# Substitutions in a minibinder against PqqD

Target, the coenzyme PQQ biosynthesis protein PqqD from Pseudomonadota: MQIRSVTISPDALFQEISGEGVILDLASSSYFGLDGVGVRLWQLLQSDSNLEAACQQLINEYEVDLEQLREDILTLVGQLSEAGLVIVE

Starting binder, 89 residues: MKIFPKLSKSSFSSFIEKHFKFSKDIQEELFKAAKKIIKEPESPAYYPAFQKLYSILEEAVEKGEIDEEDAYTFLTVILNQFIKKIKKQ

Here is the predicted structure of the unmutated complex.
Amino acid sequence: MQIRSVTISPDALFQEISGEGVILDLASSSYFGLDGVGVRLWQLLQSDSNLEAACQQLINEYEVDLEQLREDILTLVGQLSEAGLVIVE
Amino acid sequence: MKIFPKLSKSSFSSFIEKHFKFSKDIQEELFKAAKKIIKEPESPAYYPAFQKLYSILEEAVEKGEIDEEDAYTFLTVILNQFIKKIKKQ
Repeated sequence: MQIRSVTISPDALFQEISGEGVILDLASSSYFGLDGVGVRLWQLLQSDSNLEAACQQLINEYEVDLEQLREDILTLVGQLSEAGLVIVE
Repeated sequence: MKIFPKLSKSSFSSFIEKHFKFSKDIQEELFKAAKKIIKEPESPAYYPAFQKLYSILEEAVEKGEIDEEDAYTFLTVILNQFIKKIKKQ
């Protein structure tokens, strides 16, 4: 992947509730829902901003084609970045 | 050896912004209170900030501007984040 790191905004507050993710962004005063594999991606990025490492961990946890997983990850990261929740490098 | 469970792929993730029905001024007051709690956890100003946060959410639920589950979720996120910050001190 061309993106090397994805850093979660310090103003993005995350909580998993009943298997779903809730994100409150103090910077934009916005409230978001996140579910599915995206919850696990967020949690991995909380520990390590290295996106390739997160992708490799997800391939170990889910039955999915690697190229499809990479495309899905990039789509979600783009949505998170557009919302101002992550900084992409 | 245990193998991590793998999910069958049907959907990667949904990412949805939630929209509040109350005015932008009220939304700004809600997040202003949240910011004081989260960014200044050692300041005694967090006491009135929690009181304000609760008052705004209670009124919004009563007016039907946010459902009770979302209001509880908002409060839970802020409380859990606050607890995490005071534990690290």

The site spans the target's strands, from L13 to L34, and helical residues including V37, L69, D72, L76 and L80. A binder loop and short strand run along target Y31 to V37, while binder helices 1 and 3 cover the face around target L24. Nothing here is measured: every structure and outcome comes from computational prediction.

## Trial 1: S13G + K18D + F31H

Binder S13 hydrogen-bonds to target D35's backbone, K18 pairs with and rests on target Y31, and F31 lies against target L26 and S29. The substitutions are expected to reduce affinity. H31 adds hydrogen bonds, but G13 loses its own and D18 keeps only the backbone pairing. Lost side-chain contact may outweigh the gains.

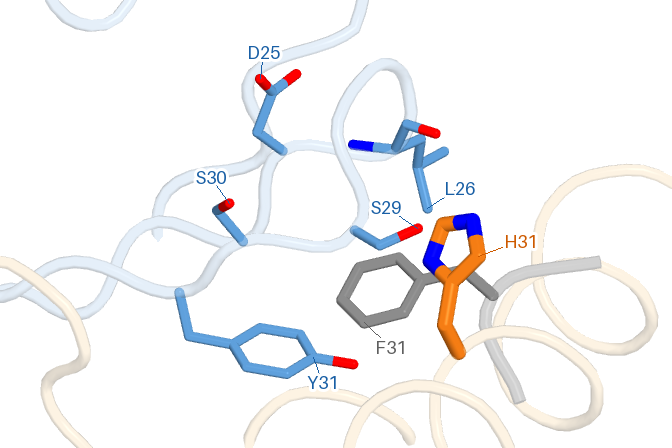
F31H near target L26 and S29, with the old side chain gray, the new one orange and target residues blue. Here and below, any dashes link polar atoms that lie close in one sampled model; the text goes by what most predictions agree on, which may be fewer bonds.

## Trial 2: L7F + S13Q + K39L

Binder L7 touches target Y62 and E63, S13 bonds to target D35, and K39 forms a salt bridge with target D11. This combination is predicted to be severely damaging. No reliable pose emerges, so the contacts cannot identify a cause.

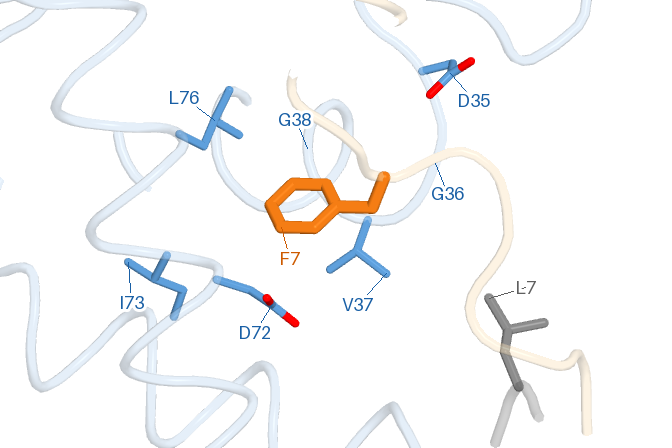
L7F superposed on the earlier pose, near target V37, D72 and L76.

## Trial 3: K35R + T76V

Binder K35 lies against target L26, and T76 has no lasting contact. The modelled interaction gets stronger, making this the running best. R35 keeps the packing and hydrogen-bonds to target S29 and the L26 backbone, while V76 grazes target I17. Arginine's multiple donors plausibly suit this turn, though neither substitution is isolated.

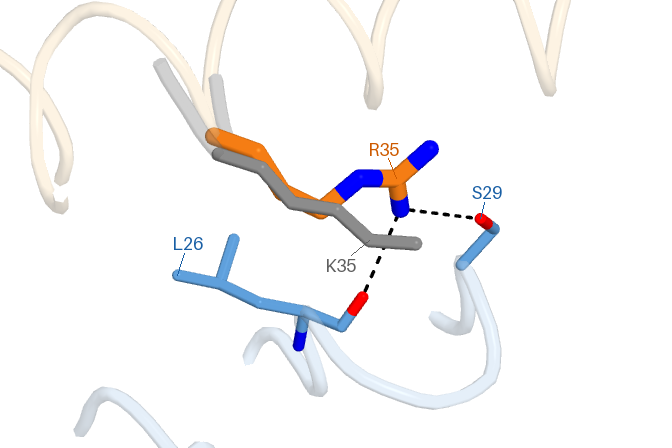
K35R beside target L26 and S29.

## Trial 4: F31W

Binder F31 now covers target L24, L26, S29 and S30. Tryptophan is expected to enhance affinity and is carried forward. It keeps those partners and hydrogen-bonds to the S29 backbone, while binder Q27 and E28 lose their bonds to that residue. The larger ring probably covers this patch more fully.

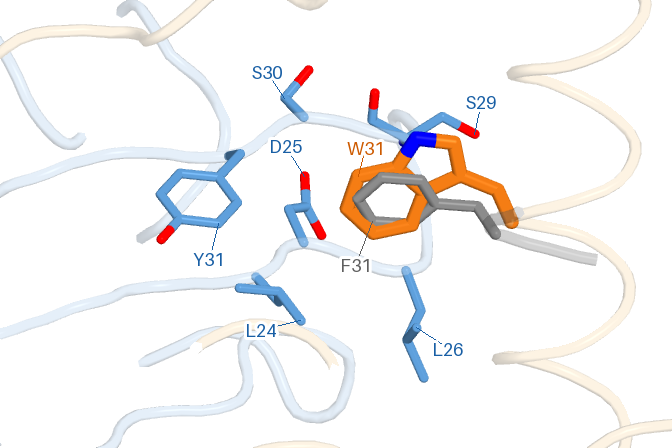
F31W beside target L24, L26, S29 and S30.

## Trial 5: I16V + F20M + N80V

Binder I16 pairs with target G33, F20 rests on target Y31, and N80 hydrogen-bonds to target Q15. The set is predicted to be tolerated, without replacing the running best. V16 preserves the pairing, which uses only backbone atoms. M20 barely reaches Y31, and V80 trades a hydrogen bond for packing on Q15.

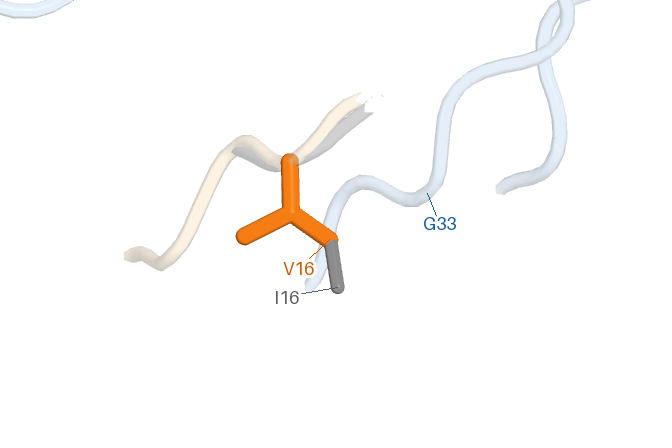
I16V beside target G33.

## Trial 6: R35K + K39A + F74L

Binder R35 bonds to target L26 and S29, K39 pairs with target D11, and F74 touches target L24 and Y31. The modelled interaction gets far weaker, with no dependable pose. As in trial 2, K39 is removed, which hints that its salt bridge matters, but other substitutions accompany it both times.

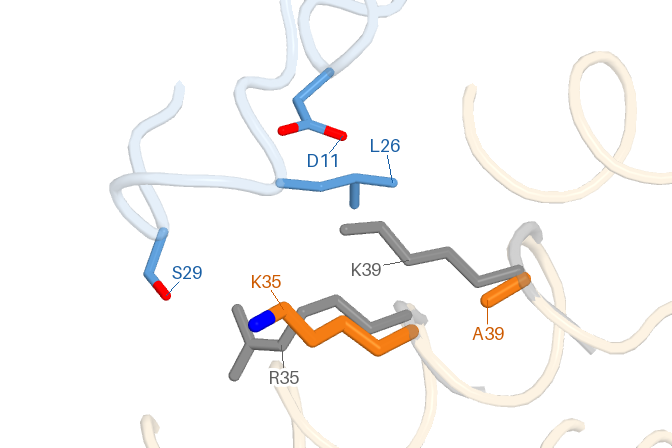
R35K and K39A superposed on the earlier pose, near target D11, L26 and S29.

## Trial 7: L7V + F74Y

Binder L7 contacts target V37, Y62 and V64, while F74 sits on target L24 and Y31. Predicted affinity hardly moves, and the running best stands. Both replacements retain their partners, as might be expected when aliphatic stays aliphatic and aromatic stays aromatic.

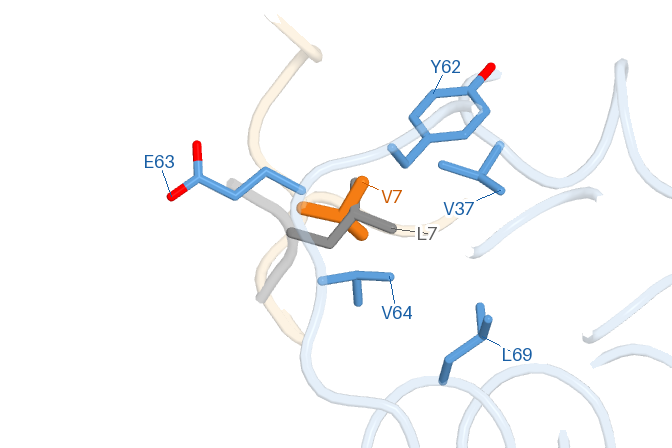
L7V near target V37, Y62 and V64.

## Trial 8: L7N

Binder L7, against target V37, Y62 and V64, now becomes polar. The substitution is predicted to be tolerated and is not kept. N7 makes no lasting contact, but binder F4 takes up V37 and V64, and K2 reaches Y62, apparently compensating. Binder W31 also loses its hydrogen bond, suggesting that bond is dispensable.

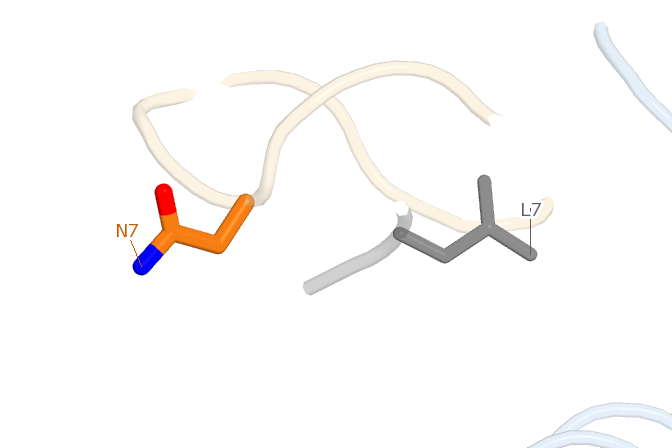
L7N in superposed binders, with no target residue close enough to draw.

## Trial 9: S14E + F15N

Binder S14 hydrogen-bonds to target D35, and F15 nestles among target F32, L34, L76, Q79, L80, A83 and L85. The pair is expected to reduce affinity sharply. The pose shifts, both positions disengage, and neighboring bonds to target G33, D35 and V37 disappear. Asparagine seems ill suited to the hydrophobic pocket, and glutamate may also be repelled by D35.

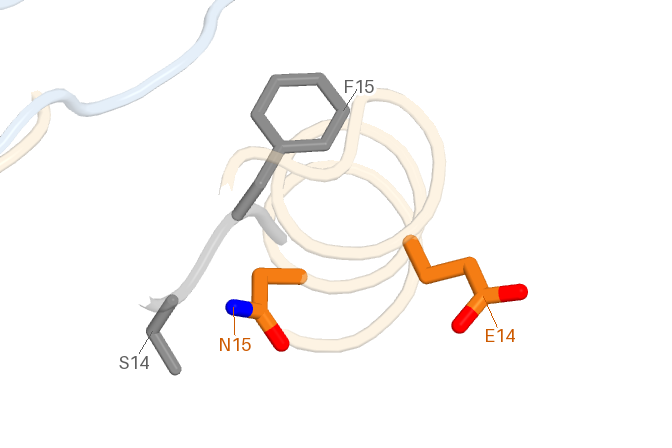
S14E and F15N in superposed binders, with no target residue close enough to draw.

## Trial 10: L7N + T73K + N80V

Binder L7 touches target V37, Y62 and V64, T73 lies on target I17 and V22, and N80 bonds to target Q15. Together the substitutions are predicted to be advantageous, and all three enter the running best. K73 keeps the packing and adds a salt bridge to target E20. V80 rests on Q15, and binder F4 covers V37 as N7 lets go. Since L7N and N80V appeared in neutral trials, the salt bridge is the likeliest explanation, though T73K is never tested alone.

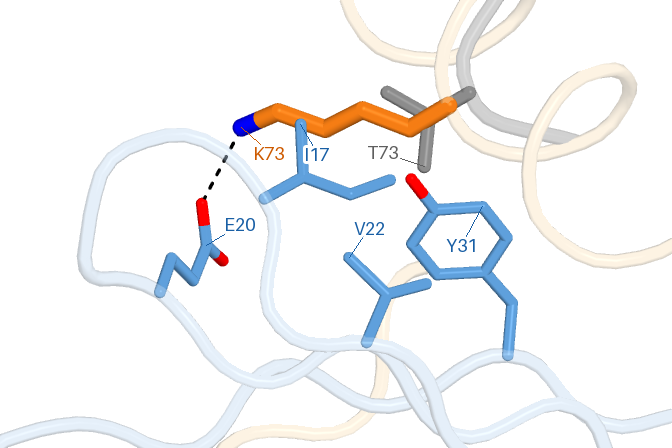
T73K near target I17, E20 and V22.

## Trial 11: E69H

Binder E69, in helix 3, has no persistent target contact. The modelled interaction stays about the same, as H69 is equally uninvolved. The running best is unchanged.

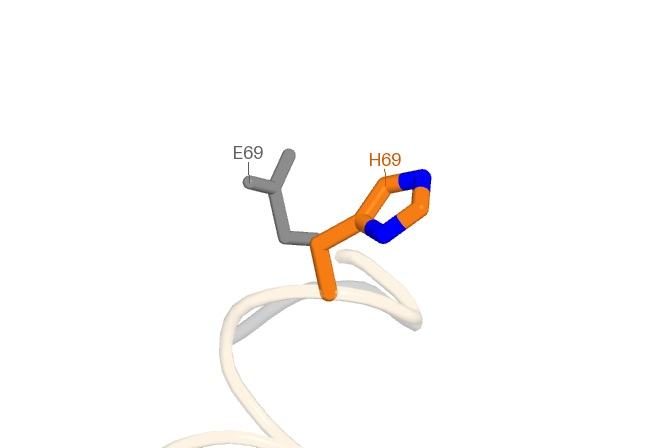
E69H, with no target residue close enough to draw.

## Trial 12: F12K + W31M

Binder F12 sits among target V37, L69, D72, I73 and L76, and W31 covers target L24, L26, S29 and S30. This pair is predicted to be damaging. K12 keeps its backbone bond to V37 and forms a salt bridge with D72, but abandons the hydrophobic packing. M31 loses S30. The new charge pair apparently cannot make up for two missing rings.

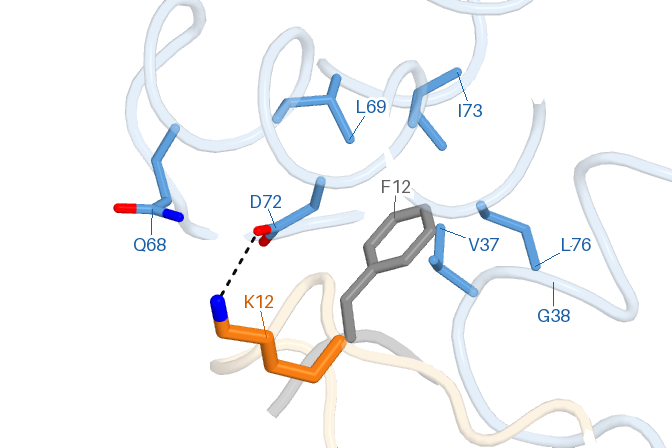
F12K near target V37, L69, D72, I73 and L76.

## Trial 13: K6V + E17Q + I78T

Binder K6 brushes target Q68, E17 lies on target F32, and I78 contacts target L24. No clear change in affinity is expected, so the running best stays. V6 meets target V64 and Q17 adds a hydrogen bond to target S30, while T78 largely withdraws from L24. Small gains and losses may cancel.

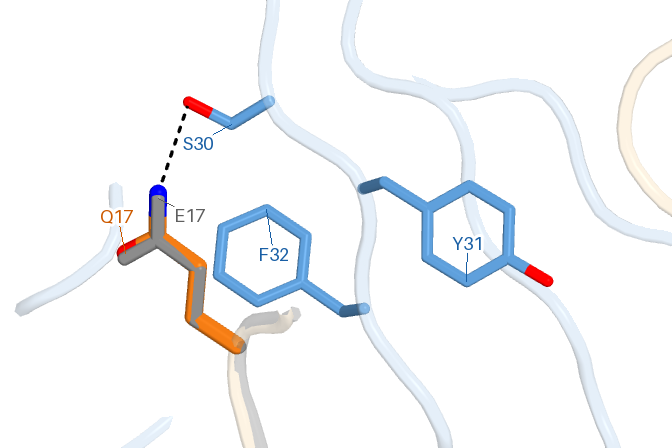
E17Q beside target S30, Y31 and F32.

## Trial 14: F4Y + Y46R

Binder F4 rests on target V37 and Y62, whereas Y46 has no regular partner. Both together are predicted to be tolerated, and neither is adopted. R46 remains uninvolved, but Y4 adds packing on target V64 and L69 and a hydrogen bond to D72. The contacts do not explain why this brings no gain.

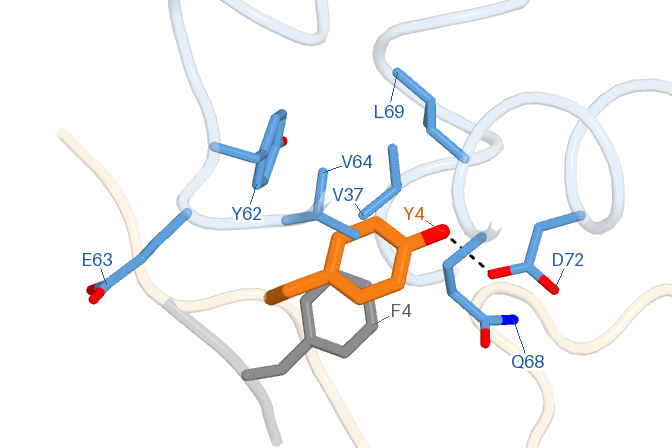
F4Y near target V37, Y62, V64, L69 and D72.

## Trial 15: F15W + F74L

Binder F15 occupies the pocket around target L34 and L80, and F74 touches target L24 and Y31. The modelled interaction gets much weaker. L74 keeps both partners, while W15 loses target L76 and A83. Tryptophan may be too bulky to seat properly, although F74L, also present in trial 6, could contribute.

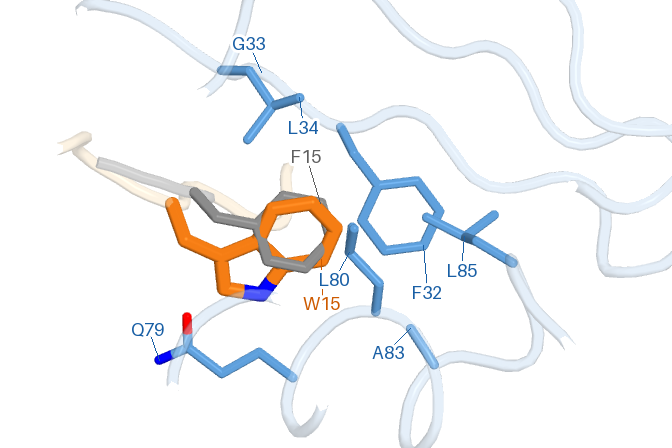
F15W near target F32, L34, L80 and L85.

## Trial 16: F15W + Q81F

Binder F15 fills the same pocket, while Q81 lies on target L13 and hydrogen-bonds to the F14 backbone. A large drop in affinity is predicted. The pose shifts, W15 only skims the pocket, and binder F12 loses its bond to target V37. F81 packs more widely but gives up the hydrogen bond. Two poor results with W15 suggest a size limit, though neither isolates it.

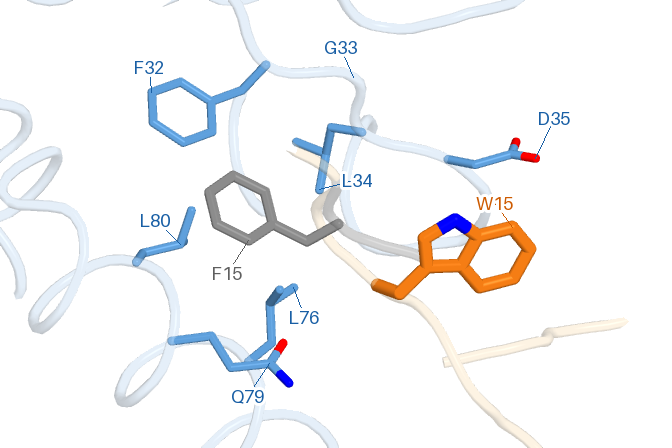
F15W near target G33, L34, L76 and Q79.

## The overall best design

The best design comes from trial 10 and carries L7N + F31W + K35R + T73K + T76V + N80V. Its interface is confidently modelled, and it is predicted to bind far better than the start.

Sequence: MKIFPKNSKSSFSSFIEKHFKFSKDIQEELWKAARKIIKEPESPAYYPAFQKLYSILEEAVEKGEIDEEDAYKFLVVILVQFIKKIKKQ

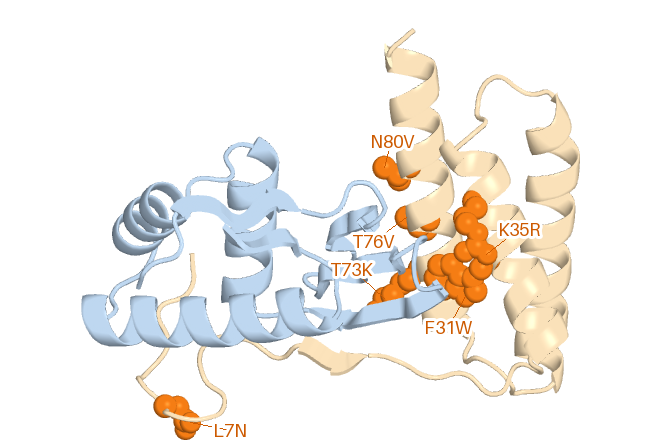
The whole final complex, with the target pale blue, the binder pale orange and side chains that differ from the start as orange spheres.

## What this target wants

The predictions favor phenylalanine at binder positions 12 and 15, each in a hydrophobic pocket bordering target L76. Around them, binder residues 12 to 18 make backbone hydrogen bonds with target V37, D35, G33 and Y31.

On the target's strand face, they favor tryptophan at binder 31, the only improvement isolated by a single substitution, and an aromatic at 74, both over target L24. With less certainty, they favor arginine at 35 for target L26 and S29, and lysines at 39 and 73 opposite target D11 and E20.

Binder positions 7, 46 and 69 look more permissive, and extra contacts from position 4 bring no predicted gain. The substitutions to avoid, all judged in combinations, are those that make position 12 or 15 polar, enlarge 15, replace S13 or S14, remove K39, or shrink the side chain at 31 or 74.